The surface our nanobody covers is mostly helical, with a patch of hydrophobic side chains, a run of acidic ones and a strand along one edge. It belongs to a RelE/ParE family toxin from a type II toxin-antitoxin system of Frigoriflavimonas asaccharolytica.

Here is the target: MVGKITFTSRFIQQLDYLQQALYQEKYFSSIENVDVYIDKIYDYIEENIEKPTVRKNNQAKFKKHGKKYLKYKANQRTTWYIFFDDKDGKFLVNYIINNHSHTFSELL

And here is the starting nanobody: QVQLQESGGGLVQPGGSLRLSCAASGDTVSNYVAGWYRQSPGKQRELVATIRRGGRTIHVYSVKGRFTISRENAKNAWYLQMNSLKPEDTGVYYCHANAPGVPPSWGQGTQVTVSS

Residues are numbered sequentially along each chain, not by an antibody scheme. Every structure and every effect on binding here is a computational prediction, with nothing measured.

At the start, the binder's CDR2 loop presents Arg52, Arg53 and Arg56 to the target's acids and Ile58 to its hydrophobic patch. CDR3 contributes Asn98 and Pro100, while framework residues cover the target's N-terminal region. Each swap is made in the binder, and we compare each mutant with the baseline, the best design so far.

## Mutant 1: p.Arg52Asn

We begin in CDR2 with p.Arg52Asn, which scores far below the baseline. Arg52 forms salt bridges with the target's Asp35 and Asp39, hydrogen-bonds to its Gln19 and lies against its Ile38 and Tyr42. With asparagine, the binder cannot be placed reliably, so there are no new contacts to inspect. A short polar side chain probably leaves too much of this site unfilled.

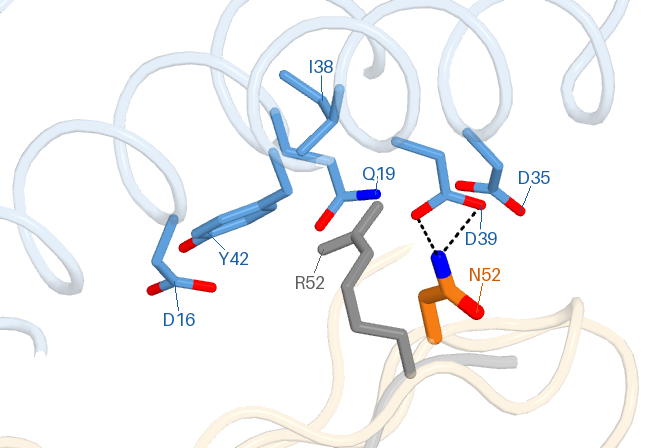
Here is p.Arg52Asn, with the old side chain gray, the new one orange and target residues, including Gln19, Asp35, Asp39 and Tyr42, blue. Here and below, any dashes link polar atoms that lie close in one sampled model; only those that persist from model to model count as bonds in the text.

## Mutant 2: p.Pro100Arg

In CDR3, p.Pro100Arg is expected to hurt binding. Proline rests against the target's Gln19, Tyr23 and Ile31. Arginine keeps Tyr23 and Ile31 but lets go of Gln19, and the binder's Asn98 loses its hydrogen bond to that same glutamine. The long, charged side chain may unsettle the loop, and proline stays.

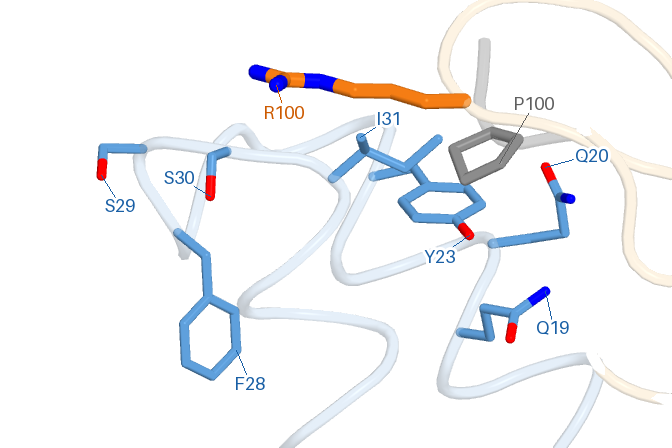
We see p.Pro100Arg beside target residues including Gln19, Tyr23 and Ile31.

## Mutant 3: p.Arg56His

Back in CDR2, p.Arg56His is expected to reduce affinity sharply. Arg56 lies along the target's Tyr42 and pairs its charge with Asp39, Asp43 and Glu46 on the same helix. The mutant yields no trustworthy arrangement of the complex. Histidine is shorter and mostly uncharged at neutral pH, so it plausibly cannot serve this acidic cluster.

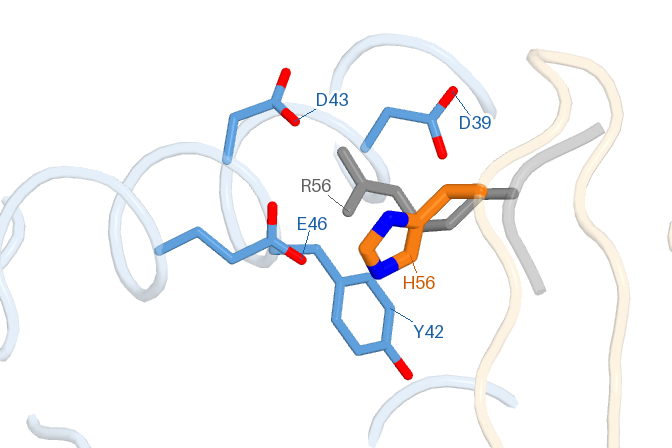
The target's Asp39, Tyr42, Asp43 and Glu46 are drawn around p.Arg56His.

## Mutant 4: p.Ile58Thr + p.Ala99Ser

The pair p.Ile58Thr + p.Ala99Ser scores below the baseline. In CDR2, Ile58 nestles among the target's Phe7, Ile12 and Tyr42, whereas threonine reaches only Ile12. In CDR3, residue 99 just grazes the target in either form. The binder's Lys64 gains a hydrogen bond to target Thr6, but its Asn98 loses the one to Gln19. Lost hydrophobic contact is a likely cause, though we cannot separate the swaps.

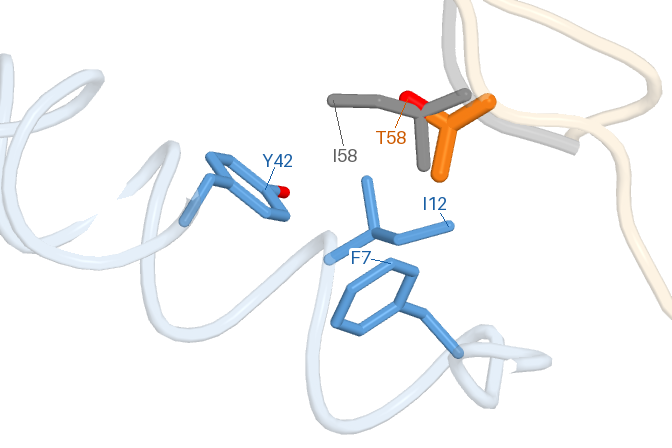
This view shows p.Ile58Thr with the target's Phe7, Ile12 and Tyr42.

## Mutant 5: p.Arg52Tyr

Returning to position 52, p.Arg52Tyr is expected to enhance affinity. Tyrosine gives up arginine's salt bridges to target Asp35 and Asp39 and its hydrogen bond to Gln19. It sits against the target's Gln19, Ile38 and Tyr42, and hydrogen-bonds to Tyr42. Elsewhere, binder Leu47 gains a backbone hydrogen bond to target Ser9, and binder Asn98 trades its bond to Gln19 for contact with Gln20.

So this site apparently needs no positive charge. What tyrosine shares with arginine, and asparagine lacks, is reach and a broad surface for packing. Tyr52 enters the baseline.

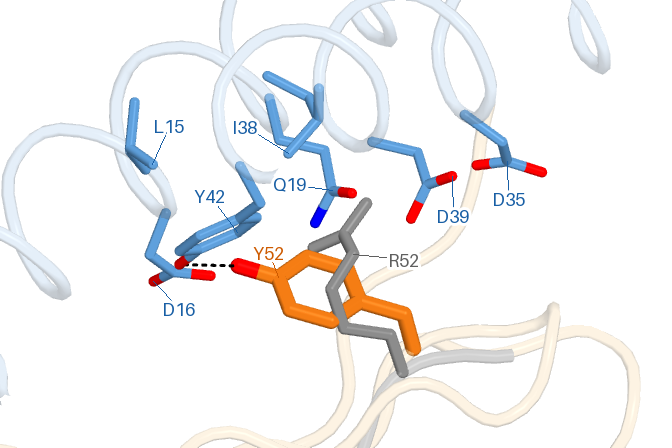
Around p.Arg52Tyr we see target residues including Gln19, Asp35, Ile38 and Tyr42.

## Mutant 6: p.Arg53Thr + p.Gly101Leu

Together, p.Arg53Thr + p.Gly101Leu are expected to hurt considerably. In CDR2, threonine still meets target Asp35, but a hydrogen bond replaces arginine's salt bridge. In CDR3, leucine skims the target's Tyr23 and Lys26, where glycine has no lasting contact. Binder Tyr52 gains a hydrogen bond to target Asp16, while Leu47 loses its bond to Ser9. The cost could lie in the lost charge, the lost flexibility of glycine, or both.

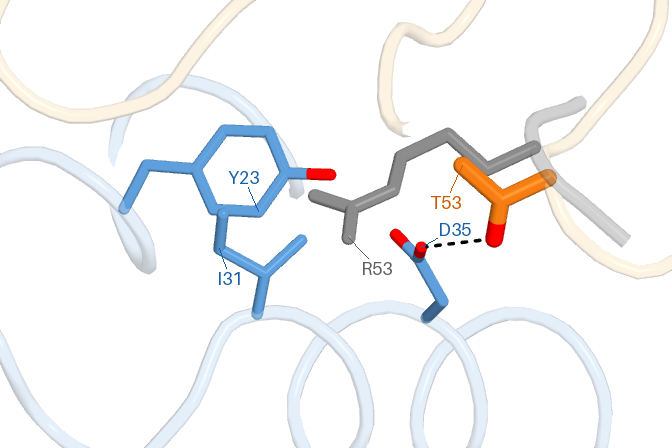
Here p.Arg53Thr appears with the target's Tyr23, Ile31 and Asp35.

## Mutant 7: p.Arg56Asp + p.Val102Phe

The combination p.Arg56Asp + p.Val102Phe scores far below the baseline, with no dependable binding geometry. Aspartate puts a negative charge where arginine pairs with the target's Asp39, Asp43 and Glu46, so repulsion is a natural inference. That fits the histidine result, although the swap at Val102, a CDR3 residue with no regular target contact, may also contribute.

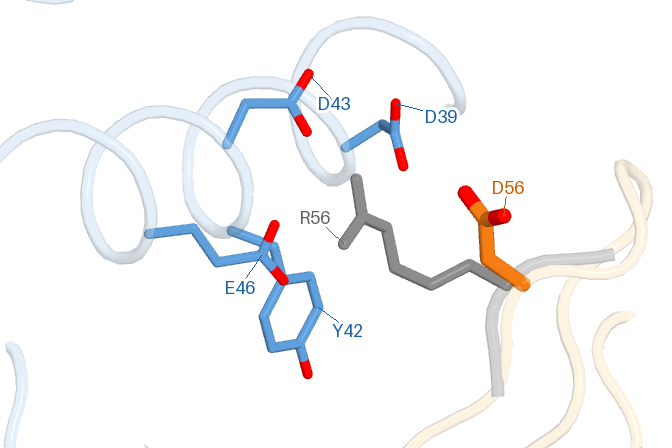
Laid onto the earlier design's pose, p.Arg56Asp is shown with target Asp39, Tyr42, Asp43 and Glu46.

## Mutant 8: p.Ile58Trp + p.Gly101Ser

With p.Ile58Trp + p.Gly101Ser, expected affinity falls steeply, and the binder's placement becomes uncertain. Tryptophan is hydrophobic, but it may be too bulky for the space isoleucine fills among the target's Phe7, Ile12 and Tyr42. Notice that this mutant also removes the binder's Gly101, which could matter for loop shape without touching the target.

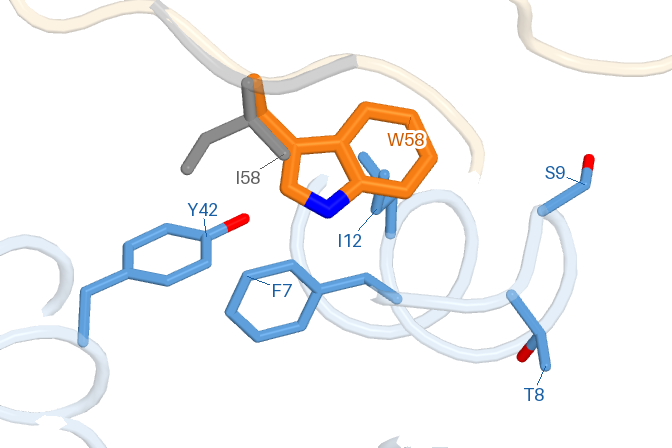
Overlaid on the earlier design's pose, p.Ile58Trp appears with target residues including Phe7, Ile12 and Tyr42.

## Mutant 9: p.Thr57Lys + p.Ala99Gly

The pair p.Thr57Lys + p.Ala99Gly is expected to help. Residue 57 in CDR2 has no consistent target contact before or after. Ala99 brushes target Tyr23, and glycine brushes Tyr23 and Gln24, so the local contacts explain little.

The gains appear elsewhere: framework Tyr37 meets target Gln13, Leu47 makes a backbone hydrogen bond to that glutamine, and binder Arg53 forms a salt bridge with target Glu32. Perhaps the binder settles differently, but neither swap alone can take the credit. Both join the baseline.

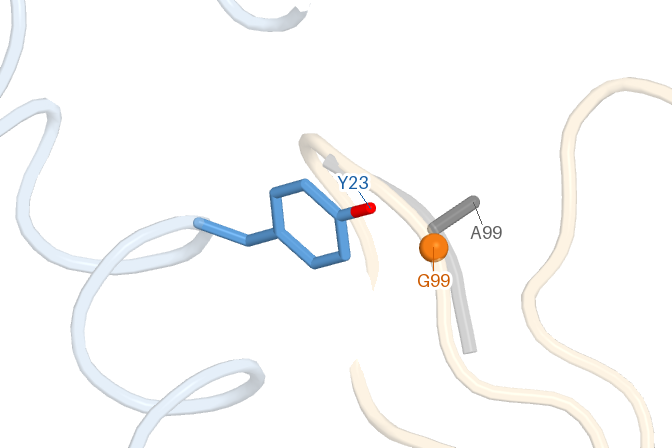
We see p.Ala99Gly next to the target's Tyr23.

## Mutant 10: p.Pro103Gln

Further along CDR3, p.Pro103Gln scores about level with the baseline. Both side chains make only glancing contact with target Gln24. The hydrogen bond to target Asp16 passes from binder Tyr37 to Tyr52, while binder Arg53 loses its salt bridge to Glu32 and Val102 its backbone bond to Gln24. The position looks peripheral, and we keep proline.

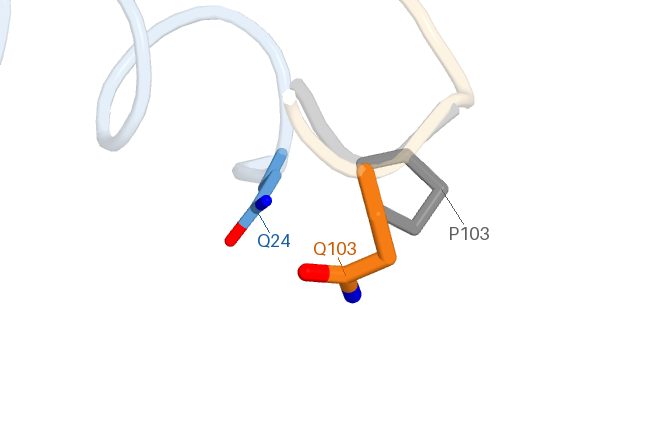
The target's Gln24 is drawn beside p.Pro103Gln.

## Mutant 11: p.Asn98Phe

Also in CDR3, p.Asn98Phe scores above the baseline. Asparagine touches the target's Gln20 and Tyr23, and phenylalanine extends that coverage to Asp16 and Gln19. Even polar side chains offer carbon surfaces for a flat ring to rest on, which may explain the gain.

Binder Tyr52 and Arg53 acquire hydrogen bonds to target Asp16 and Tyr23, respectively. In exchange, the binder loses the hydrogen bonds from Tyr37 to Asp16 and Leu47 to Gln13, and Arg53's salt bridge to Glu32. We carry Phe98 forward.

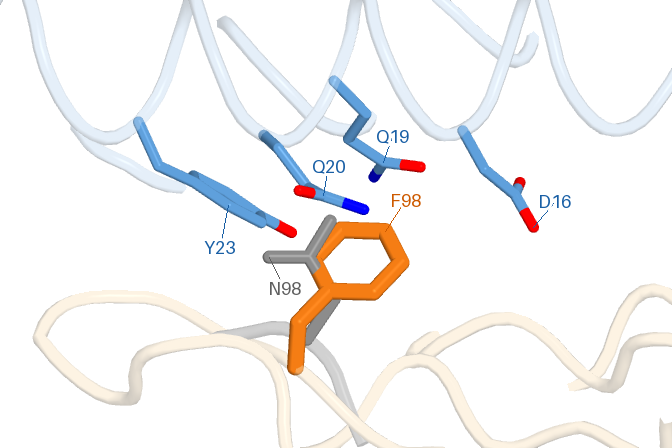
This view shows p.Asn98Phe with the target's Asp16, Gln19, Gln20 and Tyr23.

## Mutant 12: p.Phe98Tyr

Adding a hydroxyl through p.Phe98Tyr leaves expected affinity essentially unchanged. Tyrosine covers the same residues and adds hydrogen bonds to target Asp16 and Gln19, while binder Arg53 loses its bond to Tyr23. New hydrogen bonds often only repay the cost of shedding water, so the ring seems to be what counts. Phe98 stays.

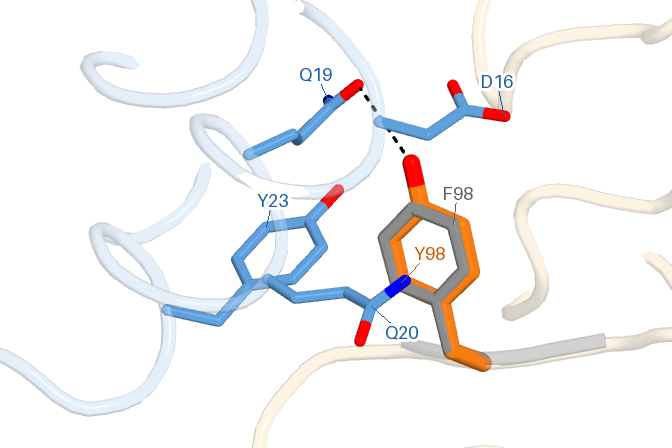
Here is p.Phe98Tyr among the target's Asp16, Gln19, Gln20 and Tyr23.

## Mutant 13: p.Val33Lys

Over in CDR1, p.Val33Lys is expected to reduce affinity. Valine lies at the fringe of the target's Asp16, Gln19 and Tyr23, while lysine reaches Asp16 and forms a salt bridge. But binder Tyr52 loses its hydrogen bond to that aspartate, Arg53 its bond to target Tyr23, and Leu47 its contact with target Gln13. The longer side chain seems to disturb more than it adds.

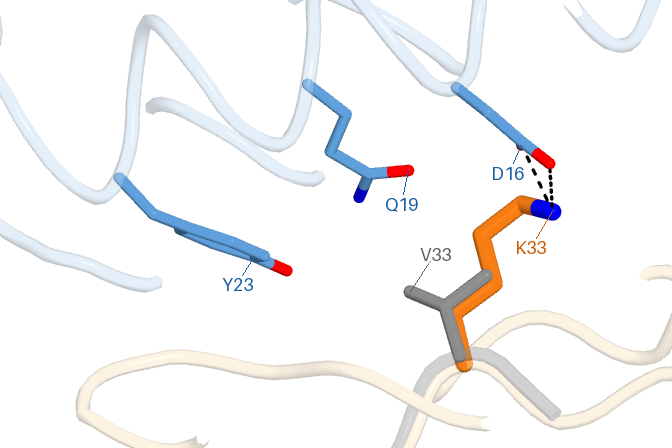
We see p.Val33Lys with the target's Asp16, Gln19 and Tyr23.

## Mutant 14: p.Pro100Ala

The swap p.Pro100Ala scores on a par with the baseline. Alanine preserves proline's contacts with the target's Tyr23 and Ile31. Binder Arg53 exchanges its hydrogen bond to Tyr23 for contact with Ile31 and a salt bridge to target Glu32. Set beside the arginine result at position 100, this suggests that compactness matters more than proline's ring. The baseline is unchanged.

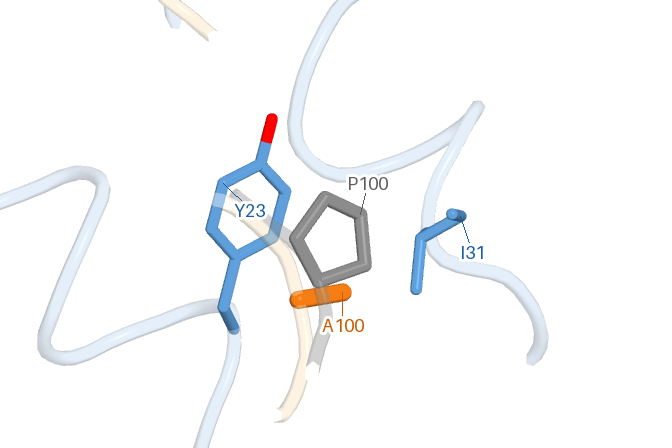
The target's Tyr23 and Ile31 are shown beside p.Pro100Ala.

## Mutant 15: p.Val33Phe

An aromatic swap in CDR1, p.Val33Phe, is expected to hurt badly. The ring presses against target Asp16, which valine only grazes. Binder Arg53 gains contact with target Ile31, but the hydrogen bonds from Tyr52 to Asp16 and Arg53 to Tyr23 vanish, as they do with lysine. Since chemically different side chains cause similar losses, crowding is the likely problem.

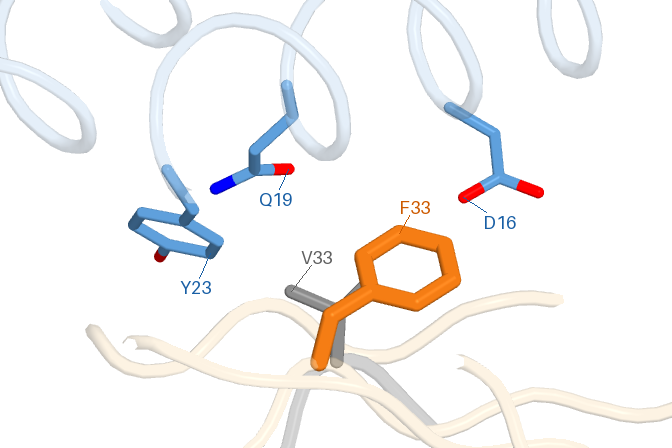
Here p.Val33Phe appears with the target's Asp16, Gln19 and Tyr23.

## Mutant 16: p.Thr50Asn

At the start of CDR2, p.Thr50Asn makes no clear difference to predicted binding. Asparagine keeps threonine's hydrogen bond to target Asp16, and framework Val60 picks up contact with target Thr8. Either small, neutral donor appears able to do this job, and Thr50 remains.

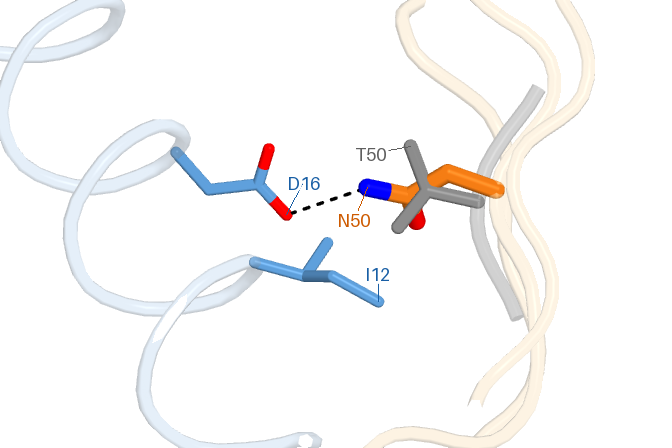
This view shows p.Thr50Asn with the target's Ile12 and Asp16.

## Mutant 17: p.Thr50Glu + p.Phe98Thr

Combining p.Thr50Glu + p.Phe98Thr is expected to reduce affinity greatly, and no credible docking emerges. Glutamate replaces a hydrogen-bond partner of target Asp16 with a like charge. Threonine removes the ring that spans the target's Asp16, Gln19, Gln20 and Tyr23. Either could be damaging, and we cannot divide the effect between them.

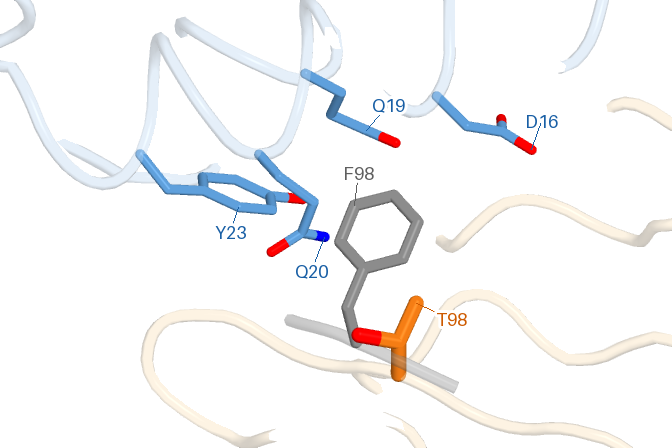
Around p.Phe98Thr are the target's Asp16, Gln19, Gln20 and Tyr23.

## Mutant 18: p.Tyr52Trp + p.Pro100Glu

The pair p.Tyr52Trp + p.Pro100Glu scores far below the baseline. Tryptophan keeps target Gln19 and reaches Asp35, Ile38 and Asp39, but loses tyrosine's hydrogen bonds to Asp16 and Tyr42 and its packing against Tyr42. Glutamate holds target Ile31 but loses Tyr23. The binder's Tyr37, Leu47 and Arg53 all change partners too. An oversized ring, a charge at a hydrophobic spot, or both may be shifting the interface.

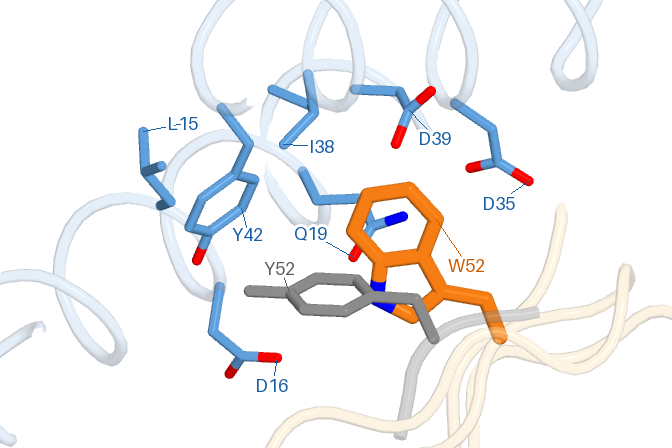
We see p.Tyr52Trp with target residues including Asp16, Gln19, Asp35, Ile38, Asp39 and Tyr42.

## What this target wants

The best design overall is mutant 11, which carries p.Arg52Tyr + p.Thr57Lys + p.Asn98Phe + p.Ala99Gly. It scores far above the starting nanobody, and its interface is predicted with confidence.

Here is its sequence: QVQLQESGGGLVQPGGSLRLSCAASGDTVSNYVAGWYRQSPGKQRELVATIYRGGRKIHVYSVKGRFTISRENAKNAWYLQMNSLKPEDTGVYYCHAFGPGVPPSWGQGTQVTVSS

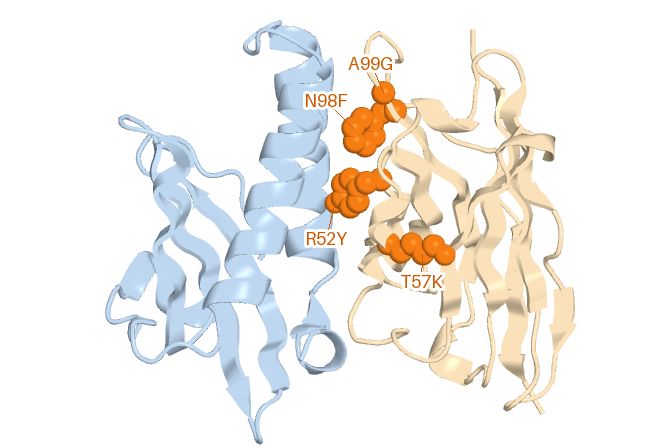
The whole final complex shows the target in pale blue and the binder in pale orange, with side chains that differ from the start as orange spheres.

The predictions favor aromatic rings against the target's helices: tyrosine at binder position 52, linking target Asp16 and Tyr42, and phenylalanine or tyrosine at 98, covering the face from Asp16 to Tyr23. They favor arginine at 56 for the target's Asp39, Asp43 and Glu46, a small neutral hydrogen-bond donor at 50, and compact side chains at 33 and 100.

Support for the binder's Arg53, Ile58 and Gly101, and for Lys57 with Gly99, comes only from paired swaps. Framework Tyr37, Leu47, Val60, Tyr61 and Lys64 complete the modelled interface along the target's N-terminal strand and helix, although no swap tests them.

The predictions disfavor a short polar residue at 52, loss of the positive charge at 56, bulk at 33 and a long, charged residue at 100. Less certainly, they argue against tryptophan at 52 or 58, threonine at 58 or 98, and glutamate at 50 or 100. On this acidic surface, they favor an added salt bridge or hydrogen bond less than a side chain that fits without displacing its neighbors.